# Substitutions in a minibinder against a bacterial bleomycin resistance protein

The binder covers a patch of β-strands on the bacterial bleomycin resistance protein, together with an adjoining loop and flanking helical segments. It has 75 residues and meets this surface with two helices and the loop between them. All structures and effects described here come from computational prediction, and none has been confirmed by experiment.

Target sequence: MNSANLSPAIPQLPSGDIEKTAQFMEQKLGFKVVAKMIEHGFLSVKRGSCEIHFWRTASETDAKNLGSQSSCYIRVENVENLFSEFKDRGVVFRYELTRQLWGMNEMQIDDPYLNAIRFGESFE

Starting binder: SSKREQLRQLRDKYKEDVEELKDSVESFKQAIAEGGSGELALFDPGVLSQPVFNMENSIIRMENVIREIEAVLAQ

The two are predicted to dock like this:
């Protein structure tokens, strides 16, 4: 009898303005917009196997409050290349690519609603 | 007073924001219930229910804020 198999989780992050979030994810972080449904308050973006969904909050204030407590961690192959790409795109970092004591080479970007998005690669 | 007028303006803005999101939620629910065509067909309907749930919670939080403002305005 086989164990259950799980697929990757899909982060659900708040946004006060779906168009603004879509532009950020596409232009700064190189994600592709899969669905941008302003009238439904829904956005799906994808890059490689990483899929993220955004949902519109009732107010800009609610989005920033929730976003400041929201995060996701994305594992990356070739994170130094991704960092160079983000620098070239003019990304503003919360912290730039750093080899942390816990064995991850990682960086963090905050999106327009303060969602903390970390990108990291294990180093050996 | 000037502070009471600021509170009325904030309440009115929040009421407008809530009504807009309620309309979006109802439209989204209807589209999901119709089996999804176009962009919605790319997604499992169960996955789409999660953003709806999150938006409904945001509405409830803002409705509570509106009630608190109205209580202050009523003295």
């Amino acid at each position: 009898m086989n164990s259950a198999n799980l697929s990757p989780a899909i982060p659900q992050l708040p946004s006060g303005d779906i168009e603004k979030t879509a532009q950020f994810m596409e232009q700064k972080l190189g994600f592709k917009v899969v669905a941008k449904m302003i009238e439904h308050g829904f956005l799906s973006v994808k890059r490689g196997s990483c899929e993220i969904h955004f949902w519109r909050t009732a107010s800009e204030t609610d989005a920033k409050n929730l976003g400041s407590q929201s995060s996701c961690y994305i594992r990356v192959e070739n994170v130094e290349n991704l960092f160079s790409e983000f620098k070239d795109r003019g990304v503003v970092f919360r912290y730039e690519l750093t080899r942390q004591l816990w064995g991850m080479n990682e960086m963090q970007i905050d999106d327009p609603y303060l969602n903390a998005i970390r990108f990291g690669e294990s180093f050996e | 007073s000037s502070k009471r007028e600021q509170l009325r303006q904030l309440r009115d803005k929040y009421k407008e924001d809530v009504e807009e999101l309620k309309d979006s939620v109802e439209s989204f629910k209807q589209a999901i219930a119709e089996g999804g065509s176009g962009e919605l067909a790319l997604f499992d309907p169960g996955v789409l229910s999660q953003p709806v749930f999150n938006m409904e919670n945001s509405i409830i939080r803002m409705e509570n804020v509106i009630r608190e403002i109205e209580a202050v305005l009523a003295q």

Each step modifies the incumbent, the best design so far. Substitutions are always in the binder, and target residues are marked as such.

1. Asn54Gln+Arg61His. In helix 2, Asn54 rests on target Trp55, while Arg61 forms a salt bridge with target Asp62 and contacts target Leu66. The pair is predicted to be damaging and is dropped. Gln54 keeps its contact, but His61 only grazes the aspartate, so the lost charge pairing is the likely cost.

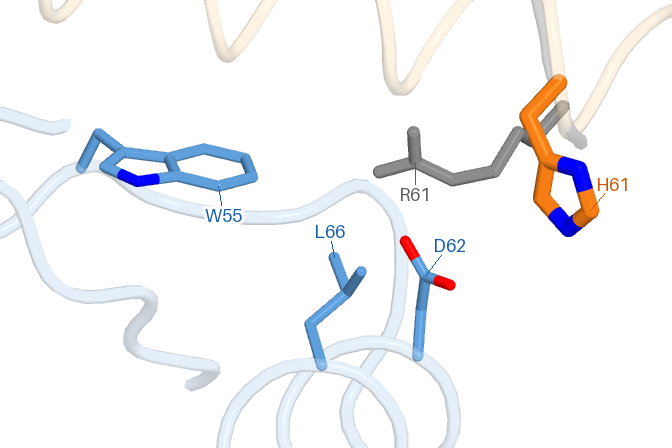
Arg61His near target Asp62 and Leu66, with the old side chain gray, the new one orange and target residues blue. In every panel, a dashed line is a polar contact in that particular model; the description keeps to bonds found in a majority of the models.

2. Phe28Leu+Phe43Leu. Phe28 in helix 1 lies against target His40 and Phe42, its backbone hydrogen-bonding to the histidine. Phe43 in the loop covers target Ala35, Phe42, Ser44 and His53. The change is predicted to be strongly damaging, and no reliable complex emerges. Leucine may cover the strands less well than Phe43, although neither substitution is isolated.

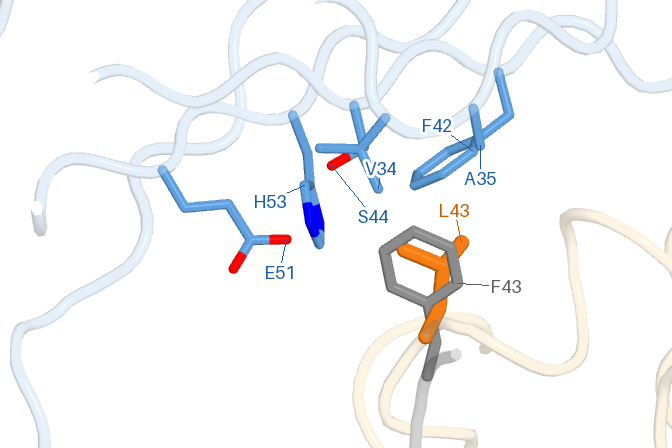
Phe43Leu among target Ala35, Phe42, Ser44 and His53.

3. Phe28Leu+Ala31Glu+Leu48Glu. Phe28 and, from helix 2, Leu48 both contact target Phe42, while Ala31 in helix 1 brushes target His40. This set is predicted to be severely damaging and leaves the binder's placement uncertain. A carboxylate at position 48 would plausibly be costly to bury against an aromatic ring.

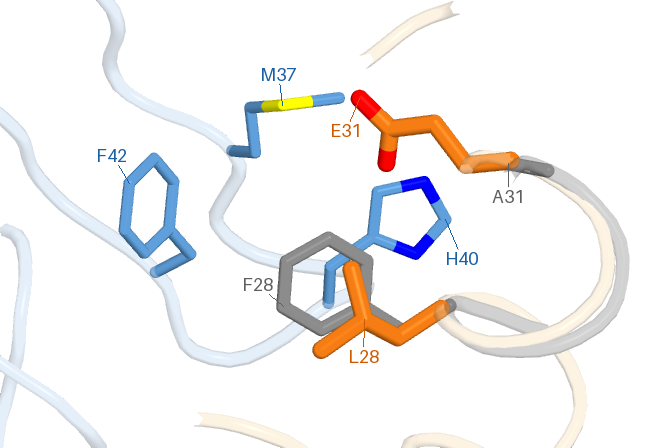
Phe28Leu+Ala31Glu, overlaid on the earlier pose, near target His40 and Phe42.

4. Asp17Leu+Phe28Leu+Ala31Leu. Along helix 1, Asp17 skims target Arg56, Ala58 and Ser59, while Phe28 and, marginally, Ala31 meet target His40. The prediction is again strongly damaging. With no dependable pose, the contacts cannot explain the loss.

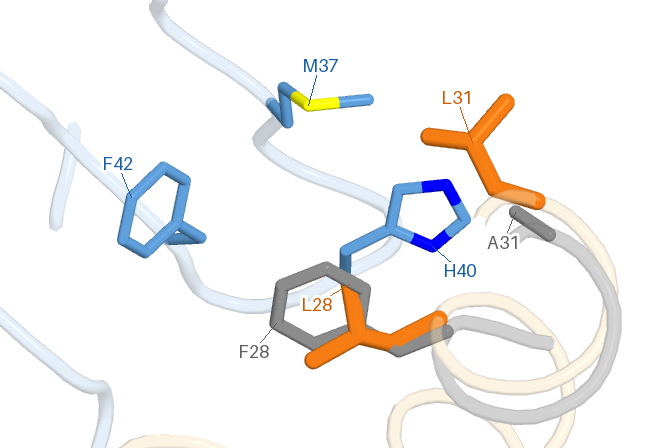
Phe28Leu+Ala31Leu, overlaid on the earlier pose, near target Met37, His40 and Phe42.

5. Tyr14Trp+Met62Gln. Tyr14 in helix 1 has no consistent target contact, and Met62 in helix 2 sits against target Ala58 and Ser59. The pair is predicted to be advantageous and gives the new incumbent. Trp14 reaches target Ser59, and Gln62 hydrogen-bonds to that serine while retaining the alanine contact. An amide probably suits this partly polar loop, though either substitution could supply the gain.

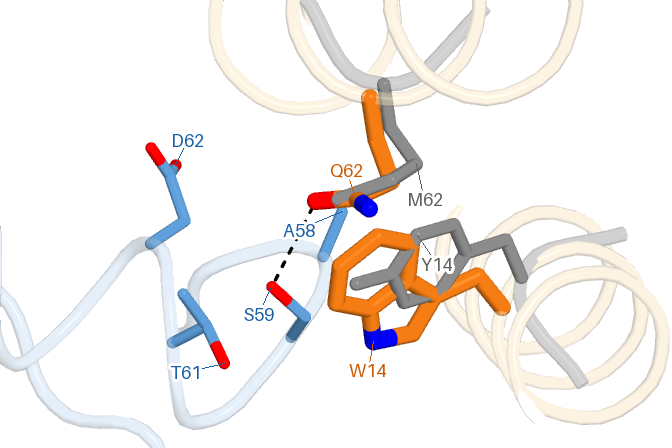
Tyr14Trp+Met62Gln beside target Ala58 and Ser59.

6. Asn54Lys+Ser58His. Asn54 contacts target Trp55. One turn along, Ser58 touches target Thr57 and hydrogen-bonds to target Asp62 and the target Ala58 backbone. The substitutions are predicted to be tolerated, with essentially no change, and are not retained. Lys54 adds target Gln12, and His58 keeps both hydrogen bonds while adding target Trp55 and Leu66. Helix 1 gains some contacts too, but Arg61 and Trp14 lose theirs, so gains and losses may cancel.

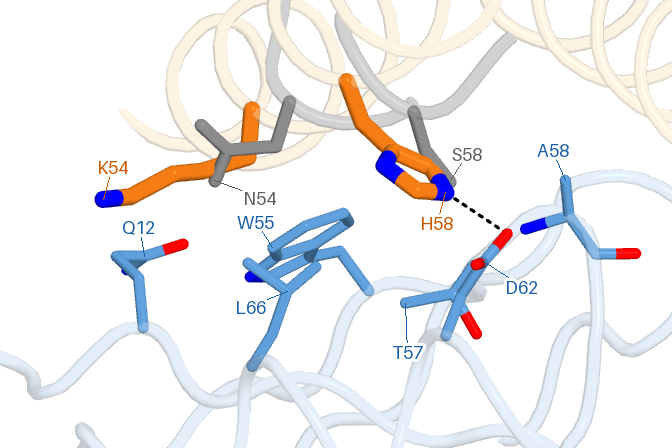
Asn54Lys+Ser58His with target Gln12, Trp55, Asp62 and Leu66.

7. Phe28Arg+Ala31Leu+Arg61Tyr. Phe28 meets target His40 and Phe42, Ala31 lies at the histidine's edge, and Arg61 pairs with target Asp62. The combination is predicted to be strongly damaging, with no credible binding mode. It puts a charge beside aromatic rings and removes a salt bridge, and either could contribute.

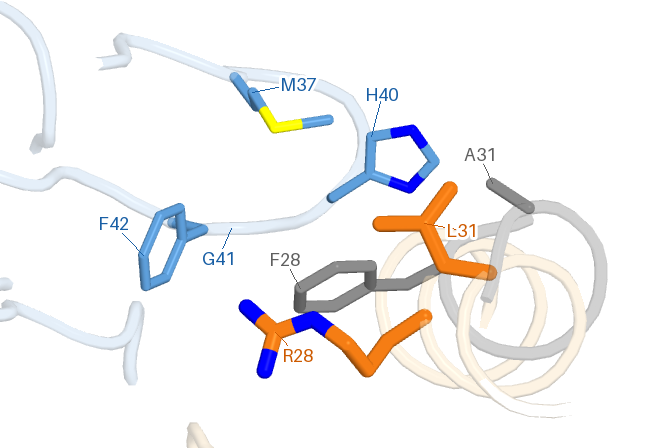
Phe28Arg+Ala31Leu near target His40 and Phe42.

8. Asp17Asn+Glu39Leu+Phe43Ile. Asp17 lightly touches the target around Ala58. In the binder loop, Glu39 contacts target Ala35 and Phe43 spans the strands. A severely damaging effect is predicted, and the binder cannot be placed reliably. As in step 2, an aliphatic side chain may be a poor replacement for the flat ring at position 43.

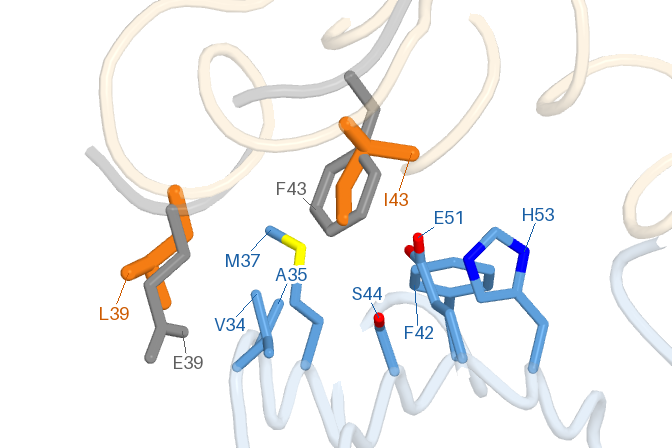
Glu39Leu+Phe43Ile with target Ala35, Phe42 and His53.

9. Asp17Ala+Glu39Thr+Leu48Gln. Asp17 is peripheral, Glu39 touches target Ala35, and Leu48 leans on target Phe42. This set is predicted to be strongly damaging and yields no trustworthy complex. Loss of nonpolar packing at position 48 is a possible cause shared with step 3.

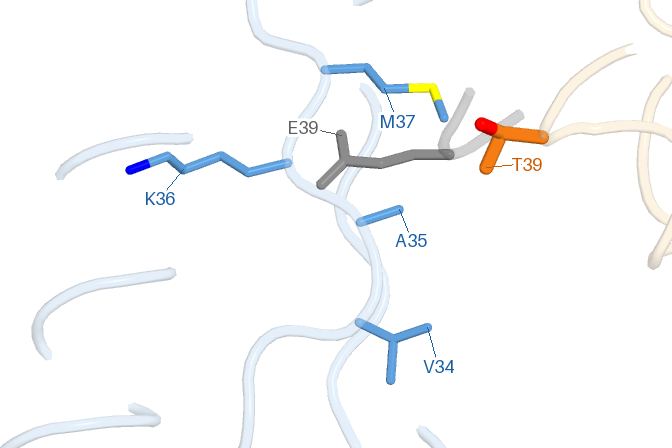
Glu39Thr, overlaid on the earlier pose, near target Ala35 and Met37.

10. Ser27Arg+Phe28Trp+Pro51Tyr. Ser27 grazes target His40, Phe28 contacts target His40 and Phe42, and Pro51 in helix 2 meets the same phenylalanine. These enlargements are predicted to be damaging. Arg27 and Trp28 hydrogen-bond to the target backbone, and Tyr51 to target Gln12 and His53, yet binder Trp14, Glu39 and Phe43 each lose a contact. The added bulk may disturb the fit elsewhere.

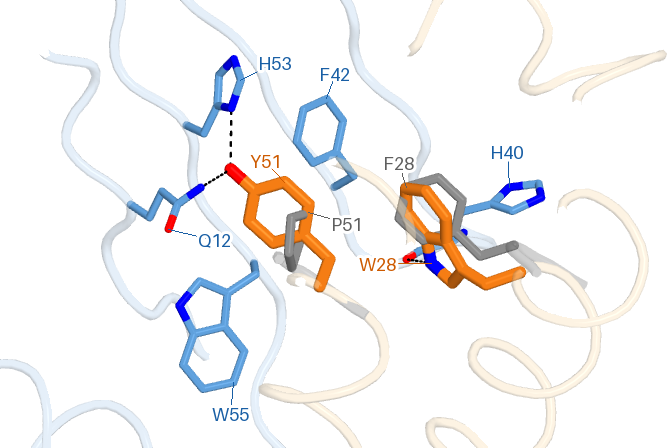
Phe28Trp+Pro51Tyr with target Gln12, His40, Phe42 and His53.

11. Phe28Ser+Val47Leu+Arg61Glu. Phe28 rests on target His40 and Phe42, Val47 in helix 2 just reaches target His53, and Arg61 pairs with target Asp62. The result is predicted to be severely damaging, and the pose is unresolved. Serine offers little packing surface, and glutamate would probably repel the aspartate.

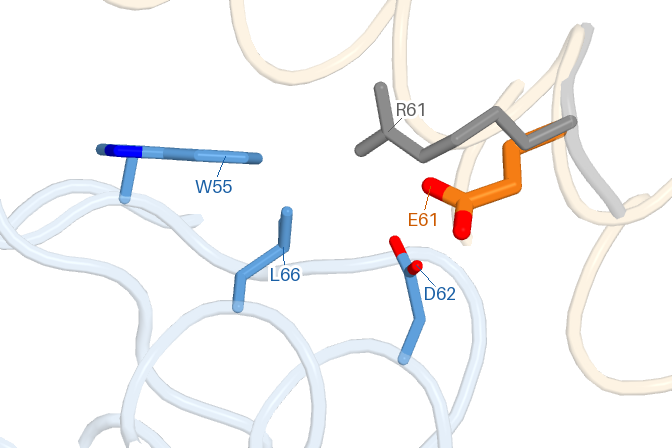
Arg61Glu, overlaid on the earlier pose, near target Asp62 and Leu66.

12. Phe28Tyr+Leu40Glu. Phe28 adjoins target His40 and Phe42, and Leu40 in the loop lies on target Met37. The pair is predicted to be strongly damaging, with no well-defined complex. Both substitutions add polar groups where nonpolar packing seems to be preferred.

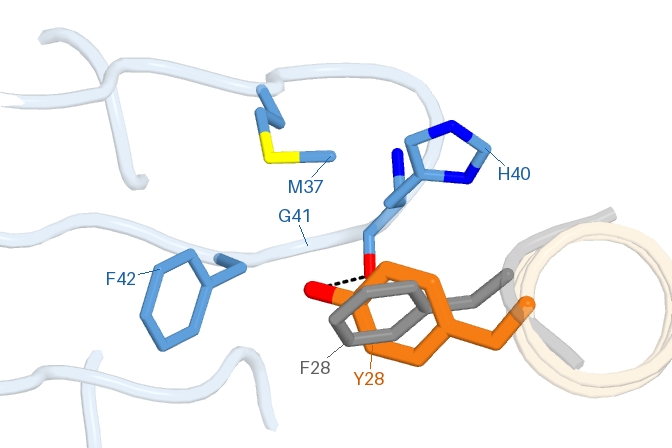
Phe28Tyr beside target Met37, His40 and Phe42.

13. Phe28Leu+Val47Ile+Pro51Val. Phe28 contacts target His40 and shares target Phe42 with Pro51, while Val47 only skims target His53. The set is predicted to be advantageous and is carried forward. Leu28 keeps only its packing against the histidine, Ile47 settles onto target His53, and Val51 maintains the phenylalanine contact. Ser27 and Leu40 also engage target His40, and Leu21 reaches target Arg56. Modest nonpolar changes probably improve the fit together. Leu28 is acceptable here, suggesting that the losses in steps 2 to 4 depend on its accompanying substitutions.

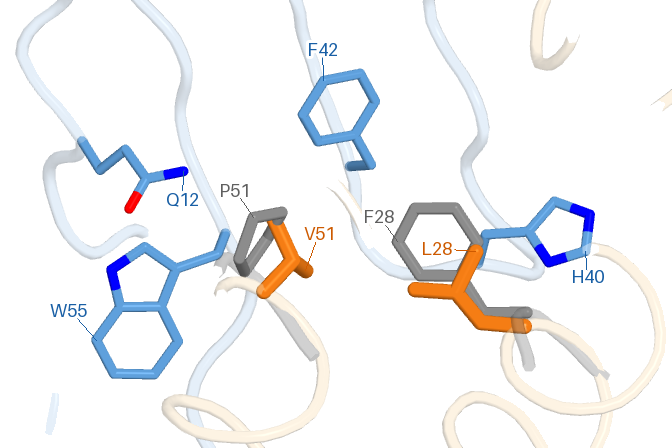
Phe28Leu+Pro51Val with target His40, Phe42 and Trp55.

14. Val18Met+Ser24His+Met55His. Ser24 in helix 1 hydrogen-bonds to the backbone of target Glu39 and touches target His40. Val18 faintly contacts target Ala58, as Met55 does target His40, Gly41, Trp55 and Arg56. The change is predicted to be strongly damaging, leaving no reliable placement. Histidine may be too large for the close backbone approach that serine makes.

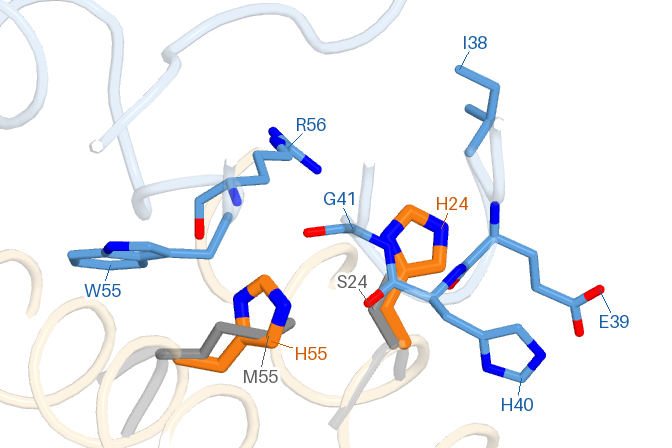
Ser24His+Met55His, overlaid on the earlier pose, near target Glu39, His40 and Trp55.

15. Leu21Gln+Glu39Tyr+Val51Trp. Leu21 in helix 1 lies along target Arg56, Thr57 and Ala58. Binder Glu39 touches target Ala35 and Met37, and Val51 meets target Phe42. A severely damaging effect is predicted, and the arrangement becomes uncertain. Tryptophan may overfill position 51, as tyrosine may in step 10, while Gln21 gives up nonpolar surface.

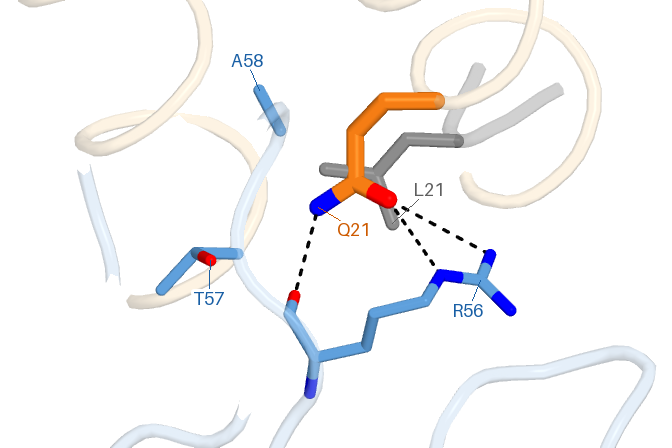
Leu21Gln beside target Arg56, Thr57 and Ala58.

16. Glu26Ala+Gly36Leu+Val65Arg. The original residues, in helix 1, the loop and helix 2 respectively, make no persistent target contact. The set is predicted to be advantageous and is retained. Ala26 and Leu36 stay off the interface, whereas Arg65 lies against target Thr61 and forms a salt bridge with target Asp62. Asp17 now pairs with target Arg56, and Phe43 and Met55 each gain a contact, while binder Trp14 and Glu39 each lose one. Better charge complementarity is a likely reason, although Arg65 is not tested alone.

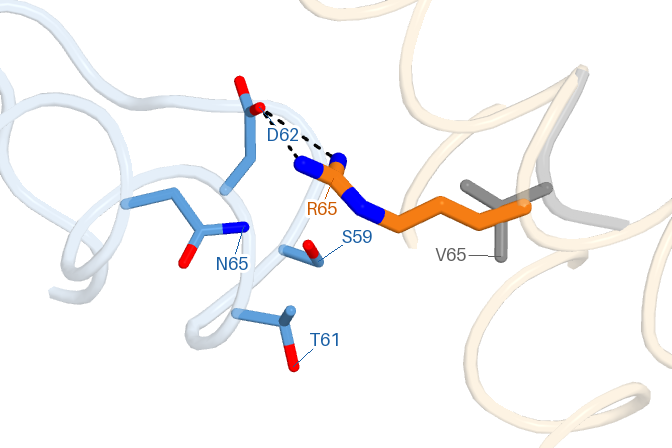
Val65Arg near target Thr61 and Asp62.

The best design overall combines steps 5, 13 and 16 and is predicted to be far better than the start, with a confidently modelled interface. It carries Tyr14Trp+Glu26Ala+Phe28Leu+Gly36Leu+Val47Ile+Pro51Val+Met62Gln+Val65Arg.

Final binder: SSKREQLRQLRDKWKEDVEELKDSVASLKQAIAEGLSGELALFDPGILSQVVFNMENSIIRQENRIREIEAVLAQ

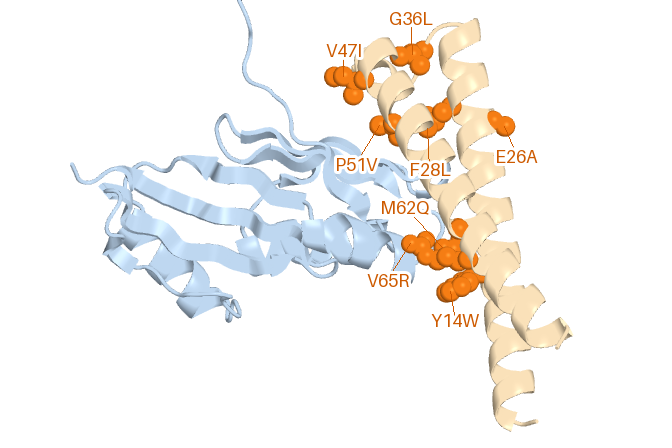
The final complex, with the target pale blue, the binder pale orange and side chains that differ from the start as orange spheres.

The predictions favor a nonpolar center over target Met37, His40, Phe42 and His53, built from an aromatic ring at binder position 43, leucines at 40 and 48, and moderately sized hydrophobic residues at 28, 47 and 51. Beside it, they favor Leu21 along the target loop, a small hydrogen-bonding residue at 24, glutamine at 62 facing target Ser59, and arginines at 61 and 65 facing target Asp62. Because every step combines substitutions, these assignments remain inferences. The predictions disfavor charged or polar replacements in the center, aliphatic replacements for Phe43, loss of Arg61, and large rings at 24 or 51, even when a ring adds hydrogen bonds.